# Shaping a helical minibinder against a Rieske family ferredoxin

The surface that this binder covers is made of several strands, a short helix and the loops beside them. It has a hydrophobic patch, bordered by charged side chains that are mostly acidic. It belongs to a Rieske family ferredoxin from Pseudomonadota, and the sequence shown may be one domain of that protein. Every structure and binding outcome here comes from computation, not from experiment.

Target sequence: MNILQWHHVCACDDVDEEDVIEFQHDGKLYAVYHTPSGFYASAGLCTHETARLTEGLVFGEVIECPMHMGRFHIPTGAAKGAPVCINLVVHPVKVEDNNVFIGLPCD

Starting binder: SAEEFFERQVRFYARVIVRMIFEDGLSREEFEYLLRFFEKKLMHLLRVKFGLSDEELEAFRRRFRERMLFYIRKYMREERRRRAAAR

Predicted structure:
Amino acid sequence: MNILQWHHVCACDDVDEEDVIEFQHDGKLYAVYHTPSGFYASAGLCTHETARLTEGLVFGEVIECPMHMGRFHIPTGAAKGAPVCINLVVHPVKVEDNNVFIGLPCD
Amino acid sequence: SAEEFFERQVRFYARVIVRMIFEDGLSREEFEYLLRFFEKKLMHLLRVKFGLSDEELEAFRRRFRERMLFYIRKYMREERRRRAAAR
């Protein structure tokens, strides 16, 4: 029923460690991160405000939103306290042949 | 607009720098590194978001440091006042 489709995002070298890029698919925005522990993906918009997470800053395993400086744990999407209280939706990521793929539901 | 986005990002970066100064301290070398890092990131975002030419980006690049220092000084004064009031 909810089969994942894998979409090519970029080469691993296209995103430096502690950085983030934006991926658009089917009219939706996603954020793809390179942290010290690996590659991850989430919804592209901050849950507190509609700011784009790619315009924020990555510090270790945390993304800081440019609006009201909300913070989220990148691997889990967990909101890290006020002003944010709603977790980010996270999406699966895999790396094959030095390329990053995001797993999104079919529809 | 590109101008509004530039100013918004500069304010965001300035607040981050001021937070680092008061929480951890920054050496001059670390400060200069962060300014260069933020400049490069902002020029990239402007190009991607607004499709700016190299000439248009250079105009923003020339103003980046001045605008950063303006907001850093502004936010430094605000934080000092805040700490003085909280004693």

The hydrophobic patch includes target Leu57, Phe59, Pro66 and Met69, and the acidic rim includes Asp16, Glu18, Asp19, Glu55 and Glu64. The binder, 87 residues long, meets them with helices 1 and 2. Each variant is made from the current lead, the best design so far, and compared with it. All substitutions are in the binder.

## The margins of the binding face

K74L replaces a lysine on binder helix 3 that has no lasting contact with the target. The substitution is predicted to be tolerated, with no clear gain, so the starting design remains the current lead. Leu74 does not engage the target either, which probably explains why losing the charge matters so little.

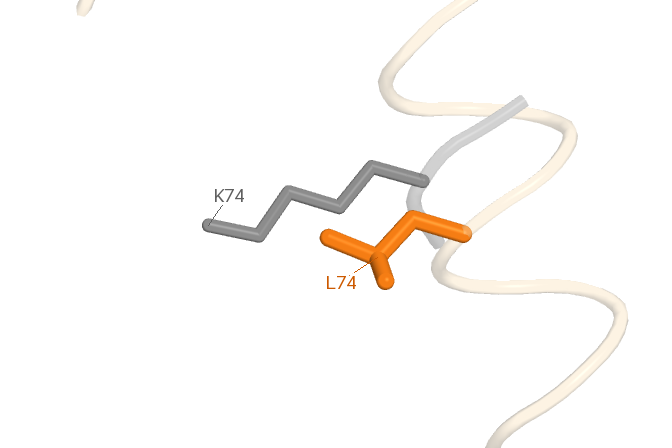
K74L is shown with the old side chain in gray and the new in orange; target residues are blue in close-ups, but none is near enough to appear here. Throughout, dashed lines are the polar contacts of just the one model drawn; the description keeps to bonds found in a majority of the models.

Y33E puts an acid in place of a helix 2 tyrosine that also lacks a regular partner on the target. Predicted affinity stays about level, and the variant is set aside. Glu33 finds no partner of its own, so even this large change in chemistry seems to leave the interface alone.

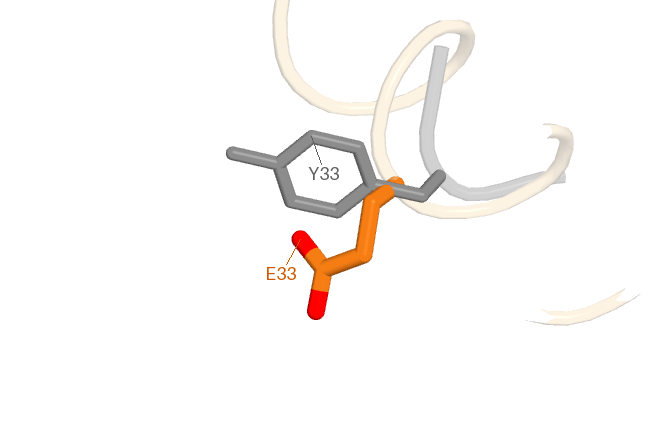
Y33E is shown, with no target residue close enough to draw.

## The hydrophobic patch and its surroundings

Q9N+F38Y alters both contacting helices. Binder Gln9 hydrogen bonds to the backbone of target Glu55, while binder Phe38 rests against target Leu57. Predicted affinity falls steeply, and neither substitution is kept.

The model cannot place this variant on the target with confidence, so its contacts are unknown. Asparagine is one methylene shorter than glutamine and may fall short of the backbone, while tyrosine brings a hydroxyl to a hydrophobic contact. Either could be responsible.

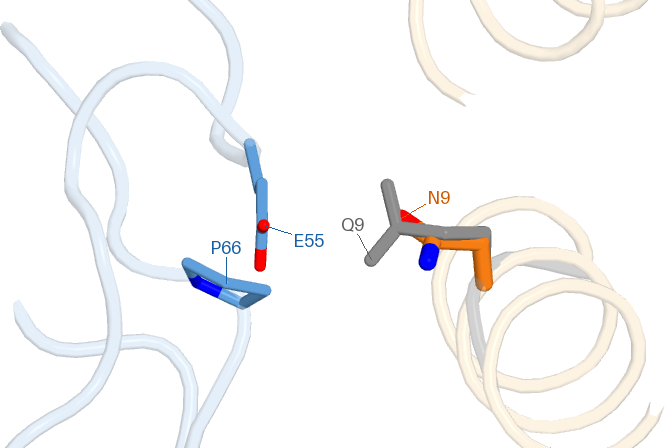
Q9N is laid onto the earlier design's pose, beside target Glu55 and Pro66.

In F12M+K49L, the first substitution replaces a ring that lies across target Gly56, Leu57, Glu64, Cys65, Pro66 and Met69. The second replaces a lysine that forms a salt bridge with target Glu55 while sitting near the like charge of target Arg52. By the model, this variant is far less likely to bind, and it is dropped.

No reliable binding arrangement emerges. Leucine would remove any repulsion from Arg52 but also the salt bridge, and a flexible methionine may cover the patch less well than a flat ring. The two effects cannot be separated here.

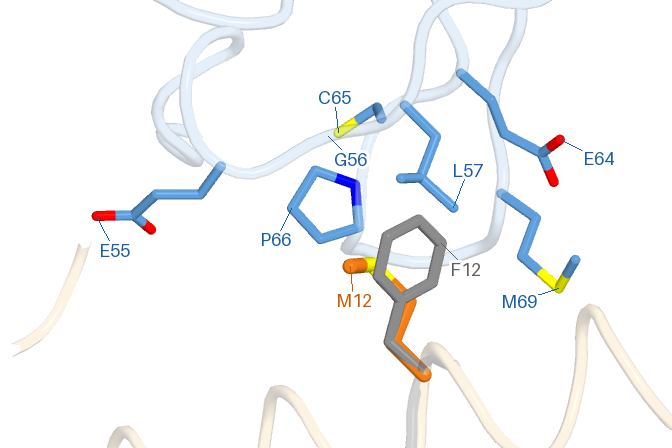
F12M is overlaid on the earlier design's pose, among target residues including Leu57, Glu64, Pro66 and Met69.

R28E+K74L joins a charge reversal on helix 2 to the helix 3 substitution seen earlier. Neither original residue holds a contact with the target. Predicted affinity rises, and this variant becomes the current lead.

The new side chains also stay out of the interface, so contacts do not explain the gain. Since K74L alone makes little difference, the result points to R28E, by itself or in combination with Leu74.

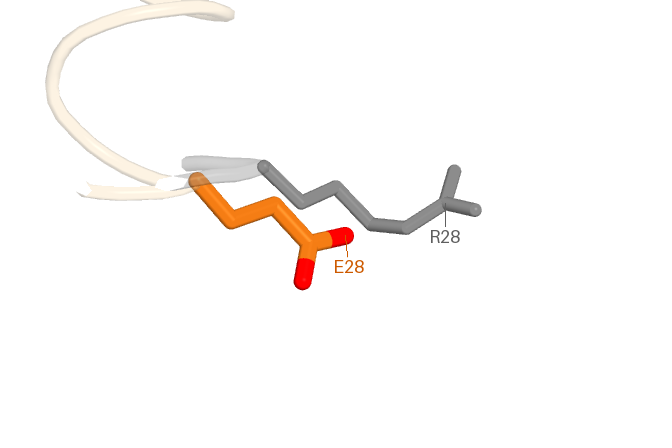
R28E is shown, with no target residue within drawing range.

R19N+F38V shortens two interface side chains. Binder Arg19 pairs with target Glu64 and lies near target Arg71, and binder Phe38 touches target Leu57. The predicted effect is strongly negative, leaving the current lead in place.

The variant's position on the target is too uncertain for contacts to be read. A neutral asparagine cannot form the salt bridge, and valine offers less hydrophobic surface than phenylalanine and suits a helix less well. Any of these may contribute.

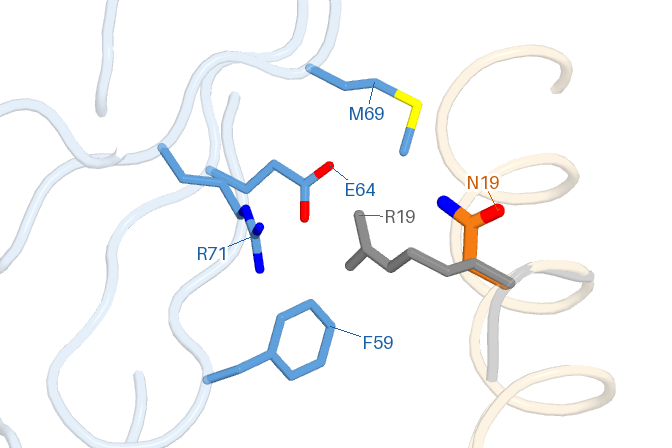
R19N is superimposed on the earlier design's pose, near target Phe59, Glu64, Met69 and Arg71.

## Where the acidic rim meets the patch

Y33E+H44R changes two helix 2 residues, neither of which has a persistent target contact. The pair is predicted to boost binding, and both substitutions join the current lead.

Binder Arg44 forms a salt bridge with target Asp19 and a hydrogen bond to the backbone of target Val20. Nearby, binder Lys41 gains hydrogen bonds to the backbone of target Thr54 and Gly56. A long, positive side chain reaching the acidic rim is a plausible source of the gain, since Glu33 still has no partner and made little difference in the starting design. H44R is not tested alone, however, so the credit stays with the pair.

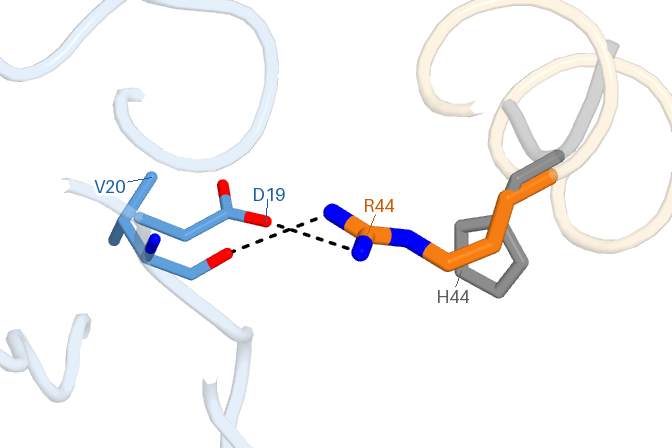
H44R is shown with target Asp19 and Val20.

F12M+Y13F changes neighboring aromatics on helix 1. Binder Phe12 spreads over the patch from target Leu57 to Met69, and binder Tyr13 leans on Leu57. Predicted affinity falls, so both original residues stay.

Phe13 still meets Leu57, but Met12 reaches only Leu57 and Pro66. Binder Gln9 also loses its backbone hydrogen bond, and binder Arg15 comes away from target Met69. This suggests that the broad ring at position 12 helps seat its neighbors, although the missing hydroxyl at 13 may play a part.

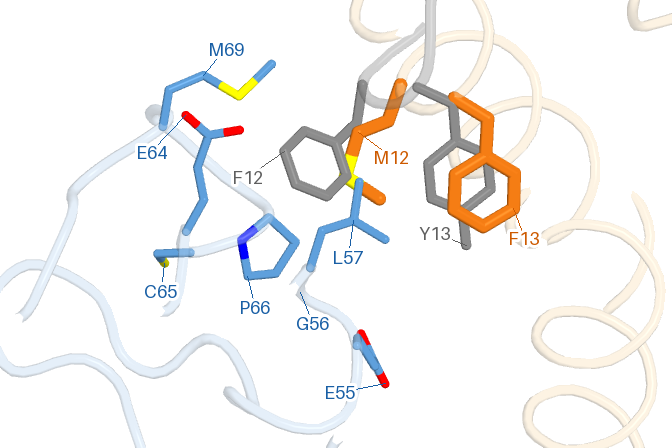
F12M+Y13F is shown with target residues including Glu55, Leu57, Pro66 and Met69.

F37R replaces a helix 2 phenylalanine that only grazes target Glu18, Asp19 and Leu57. The substitution is predicted to be advantageous and is carried forward.

Binder Arg37 makes a salt bridge with target Glu18, hydrogen bonds to the backbone of Glu18 and Val58, and lies against Phe59. Binder Leu34 now reaches Phe59 too. Arginine seems well matched to this boundary: its charged tip can donate hydrogen bonds in several directions, while the rest of the side chain can rest on a hydrophobic neighbor. A phenyl ring offers neither the charge nor the donors.

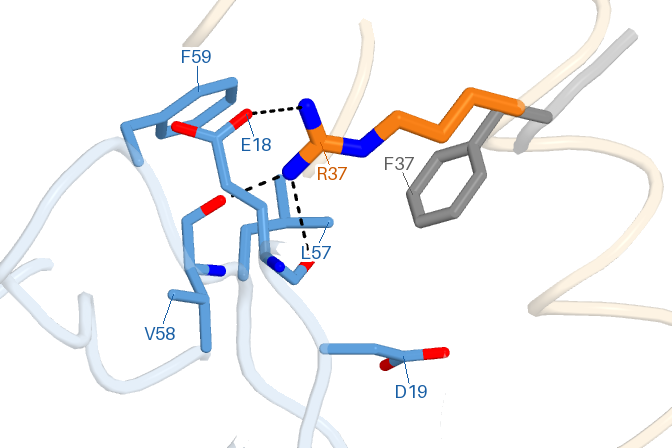
F37R is shown with target Glu18, Asp19, Leu57, Val58 and Phe59.

## Helix 1 on the patch, helix 3 away from it

Q9E+F12I replaces the glutamine that bonds to the backbone of target Glu55 and the phenylalanine that spans the patch. Predicted affinity falls sharply, and the variant is discarded.

Binder Glu9 now sits near the like charge of Glu55, and binder Ile12 only brushes target Pro66. On helix 2, Leu34 and Arg37 both lose contact with target Phe59. The likely costs are twofold: a charged glutamate cannot donate a hydrogen bond as glutamine does, and a compact, branched isoleucine cannot cover the area of a ring. Their shares are unknown.

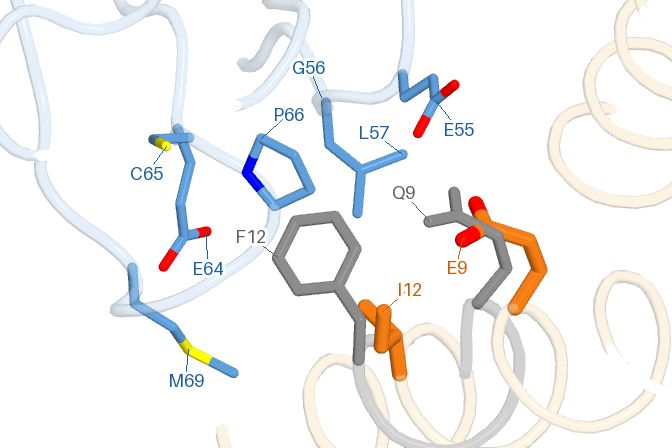
Q9E+F12I is shown with target residues including Glu55, Leu57, Pro66 and Met69.

R77P introduces proline into helix 3, at an arginine with no sustained target contact. By the model, the variant is about as likely to bind as the current lead, which is retained.

Pro77 likewise stays clear of the target. Proline usually disturbs a helix, but any disturbance here may be too far from the interface to matter. The result does not show that the fold is equally stable.

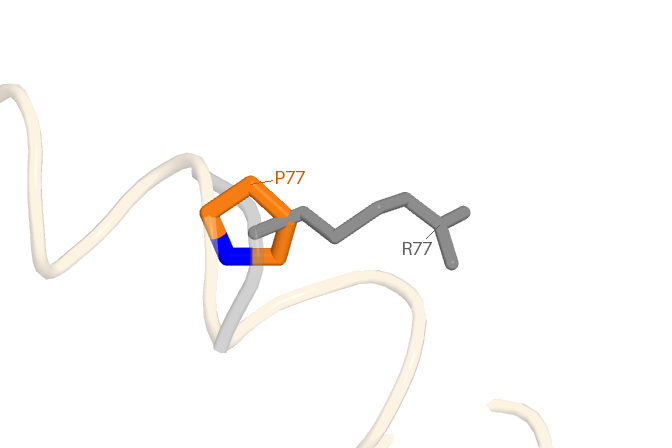
R77P is shown, with no target residue near enough to include.

Q9R+Y13E places opposite charges on helix 1, where Gln9 bonds to the backbone of target Glu55 and Tyr13 touches target Leu57. The combination is predicted to be severely damaging and is not adopted.

Arg9 preserves the backbone hydrogen bond, but Glu13 hardly reaches Leu57. Binder Phe5 and Arg8 lose their hold on Glu55, and binder Phe12 loses target Gly56, although binder Arg19 gains contact with target Arg71. An acid is probably a poor neighbor for leucine, and the larger side chain at 9 may shift the start of the helix. Keeping one hydrogen bond does not ensure that the contacts around it survive.

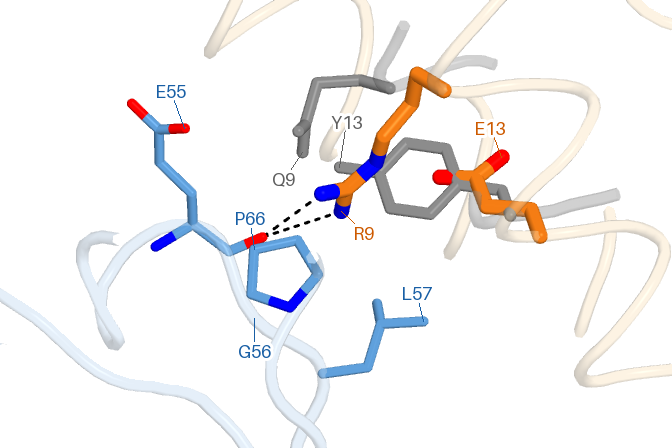
Q9R+Y13E is shown with target Glu55, Gly56, Leu57 and Pro66.

## Helix 2 along the rim

K40E+K41R changes adjacent lysines. In the current lead, binder Lys40 pairs with target Asp16. Binder Lys41 pairs with target Asp19, bonds to the backbone of Thr54 and Gly56, and lies along Leu57. The predicted effect is negative, and both lysines are retained.

Glu40 has no stable partner. Arg41 keeps the polar contacts but not the one with Leu57, and binder Arg8 and Leu45 disengage from target Glu55. Reversing a charge that faces an aspartate is a likely cost, though the bulkier tip of Arg41 may also fit less well.

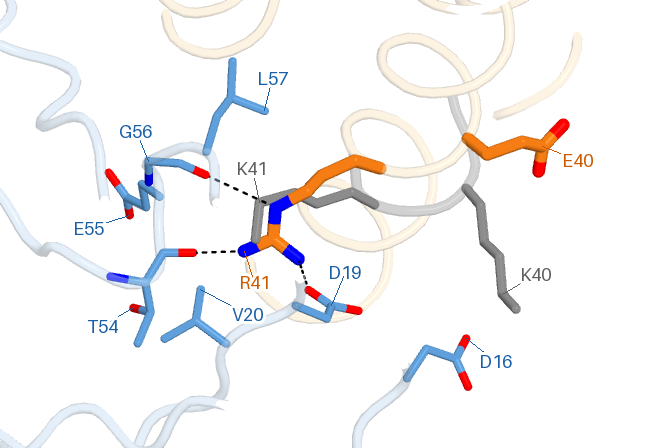
K40E+K41R is shown with target residues including Asp16, Asp19, Thr54, Gly56 and Leu57.

L34M+L45E replaces two binder leucines: Leu34 against target Phe59 and Leu45 against target Glu55. Together they are predicted to diminish binding, so the current lead stands.

Met34 maintains the Phe59 contact, whereas Glu45 only skims target Thr54 and Glu55. Position 45 is the more suspect, though it is not isolated. Leucine can rest on the carbon stem of a glutamate without the repulsion that a second acid would bring.

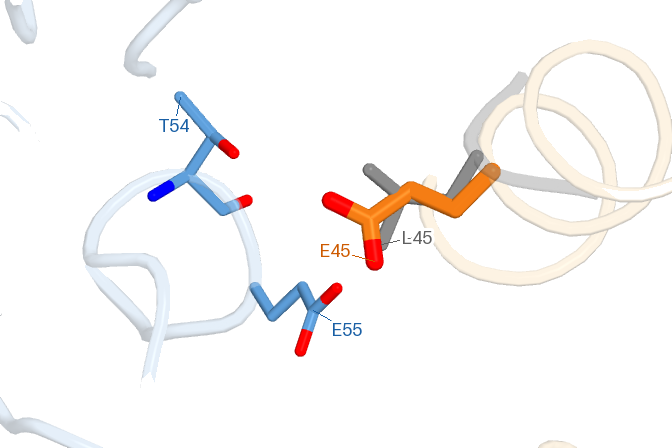
L45E is shown with target Thr54 and Glu55.

## Around target Leu57 and Phe59

F38Y, now on its own, adds a hydroxyl to a binder ring that touches both target Leu57 and Phe59 in the current lead. Predicted affinity falls, and Phe38 stays.

Tyr38 keeps only the Leu57 contact. Binder Leu34 also loses Phe59, and binder Arg37 loses its hydrogen bonds to the backbone of target Glu18 and Val58. The site appears to have little room for an extra polar group, and accommodating one may displace the neighbors.

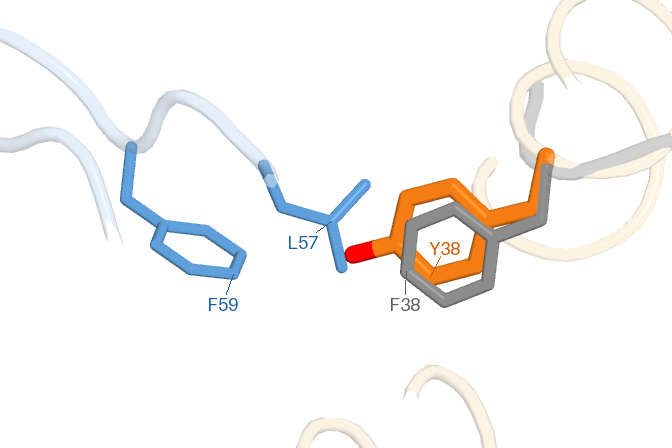
F38Y is shown with target Leu57 and Phe59.

R19K+R37Y exchanges two binder arginines. Arg19 pairs with target Glu64 near Arg71, and Arg37 engages target Glu18, Val58 and Phe59. The model makes this variant much less likely to bind, and it goes no further.

Lys19 keeps the salt bridge, remains near Arg71 and adds contact with target Met69. Tyr37 retains only the hydrogen bond to the Glu18 backbone, and binder Leu34 leaves Phe59. The losses cluster around position 37, suggesting that tyrosine cannot stand in for arginine there, though R19K may share the cost.

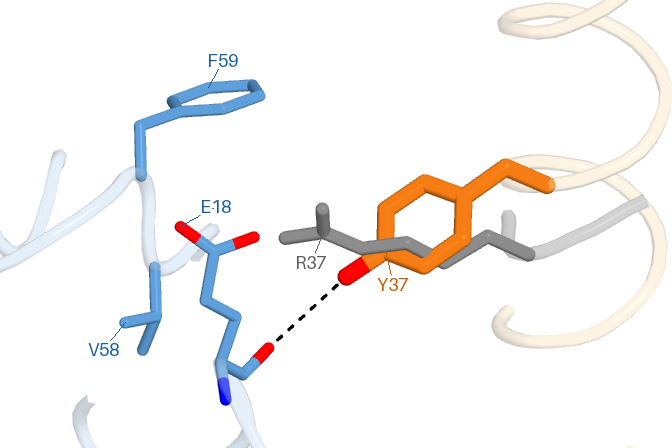
R37Y is shown with target Glu18, Val58 and Phe59.

L34F enlarges the binder side chain that rests on target Phe59. Predicted affinity is essentially unchanged, and the current lead keeps its leucine.

Phe34 still touches Phe59, but binder Arg37 loses both its own Phe59 contact and its hydrogen bond to the backbone of target Glu18. Whatever the larger ring contributes may be offset by crowding the arginine.

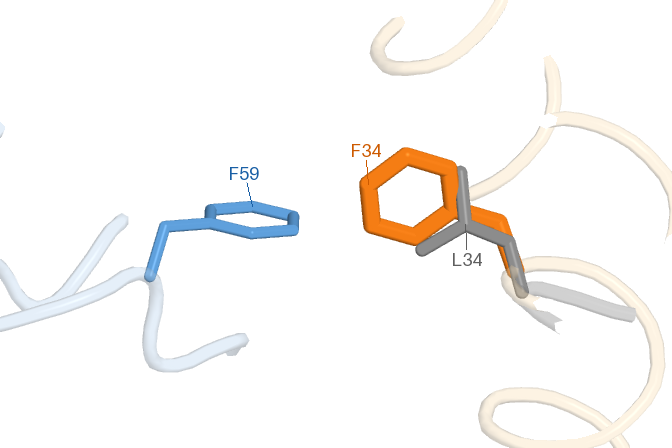
L34F is shown with target Phe59.

R37M puts a long, uncharged side chain in place of the arginine that links target Glu18, Val58 and Phe59. The substitution is predicted to be damaging and is left behind.

Met37 makes only glancing contact with Phe59, and the salt bridge and backbone hydrogen bonds are gone. With phenylalanine and methionine each falling short in a direct comparison, arginine's advantage probably lies in its charge and hydrogen bond donors.

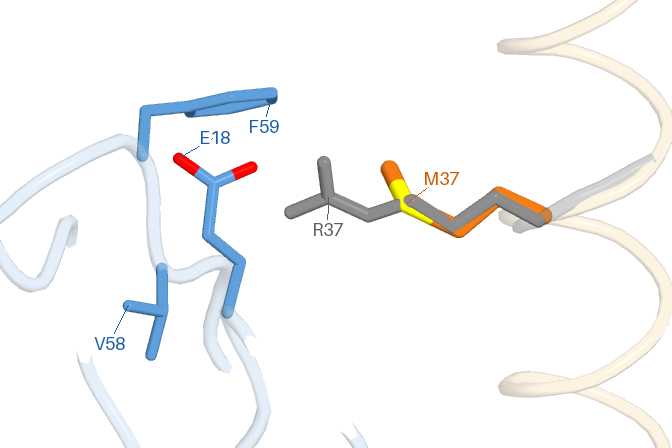
R37M is shown with target Glu18, Val58 and Phe59.

F38Y+K49R changes the binder ring that meets target Leu57 and Phe59, along with the lysine that pairs with target Glu55 near Arg52. The predicted effect is negative, and neither substitution is taken up.

Arg49 has the same charged neighbors as the lysine. Tyr38 again loses Phe59, as does binder Leu34, and binder Arg37 gives up its bond to the backbone of target Val58. The resemblance to F38Y alone suggests that the tyrosine is the main cost and that K49R does not make up for it.

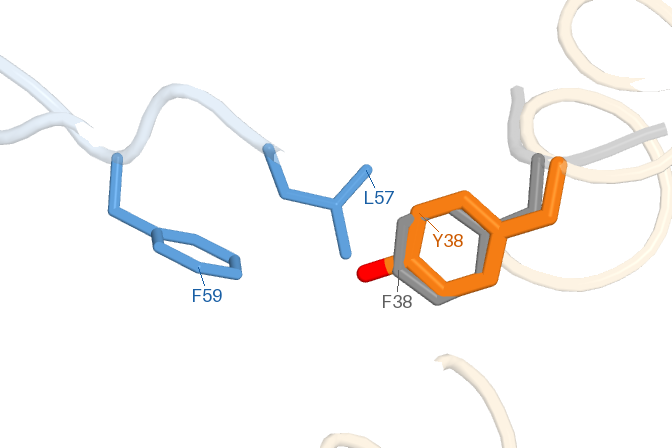
The F38Y substitution of this pair is shown with target Leu57 and Phe59.

## The whole interface

The best design is the lead established by F37R. It carries R28E+Y33E+F37R+H44R+K74L, its modelled interface is confident, and its predicted binding is far better than that of the starting design.

Final binder: SAEEFFERQVRFYARVIVRMIFEDGLSEEEFEELLRRFEKKLMRLLRVKFGLSDEELEAFRRRFRERMLFYIRLYMREERRRRAAAR

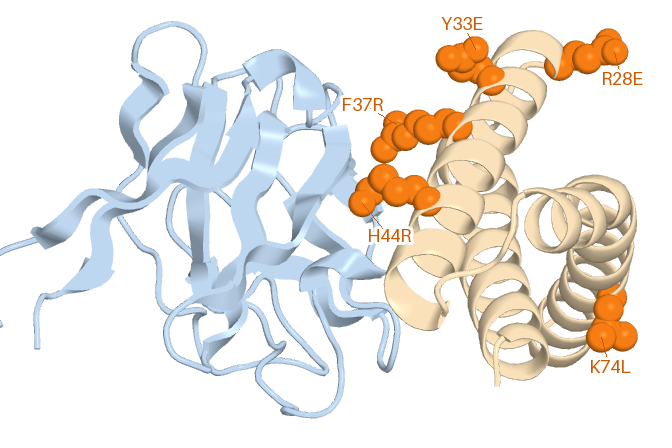
The final complex is shown with the target in pale blue, the binder in pale orange and the side chains that differ from the start as orange spheres.

The predictions favor a binder that covers the hydrophobic patch with broad, largely nonpolar side chains. Binder Phe12 spans it, with Tyr13 on target Leu57 and Phe38 on both Leu57 and Phe59. Binder position 34 accepts leucine or phenylalanine against Phe59. Binder Val16 and Met20 complete this cover, though neither is varied.

At the rim, the predictions favor long, positive side chains, especially those that also reach the target's backbone. Binder Arg37, facing target Glu18, has the clearest support. The evidence is less direct, coming from paired substitutions, for binder Lys40 at target Asp16, binder Lys41 and Arg44 at target Asp19, and a positive residue at binder position 19 facing target Glu64. The same caution applies to binder Gln9, Leu45 and Lys49 around target Glu55.

The model disfavors a hydroxyl on the ring at binder position 38 and the uncharged residues tried at 37. Variants that remove the ring at 12, replace Gln9, or put an acid at 13, 40 or 45 also lose predicted affinity, always alongside a second substitution. Overall, the predictions favor closely fitted aromatic rings over the patch, bordered by positive charges and hydrogen bond donors that meet the acidic rim.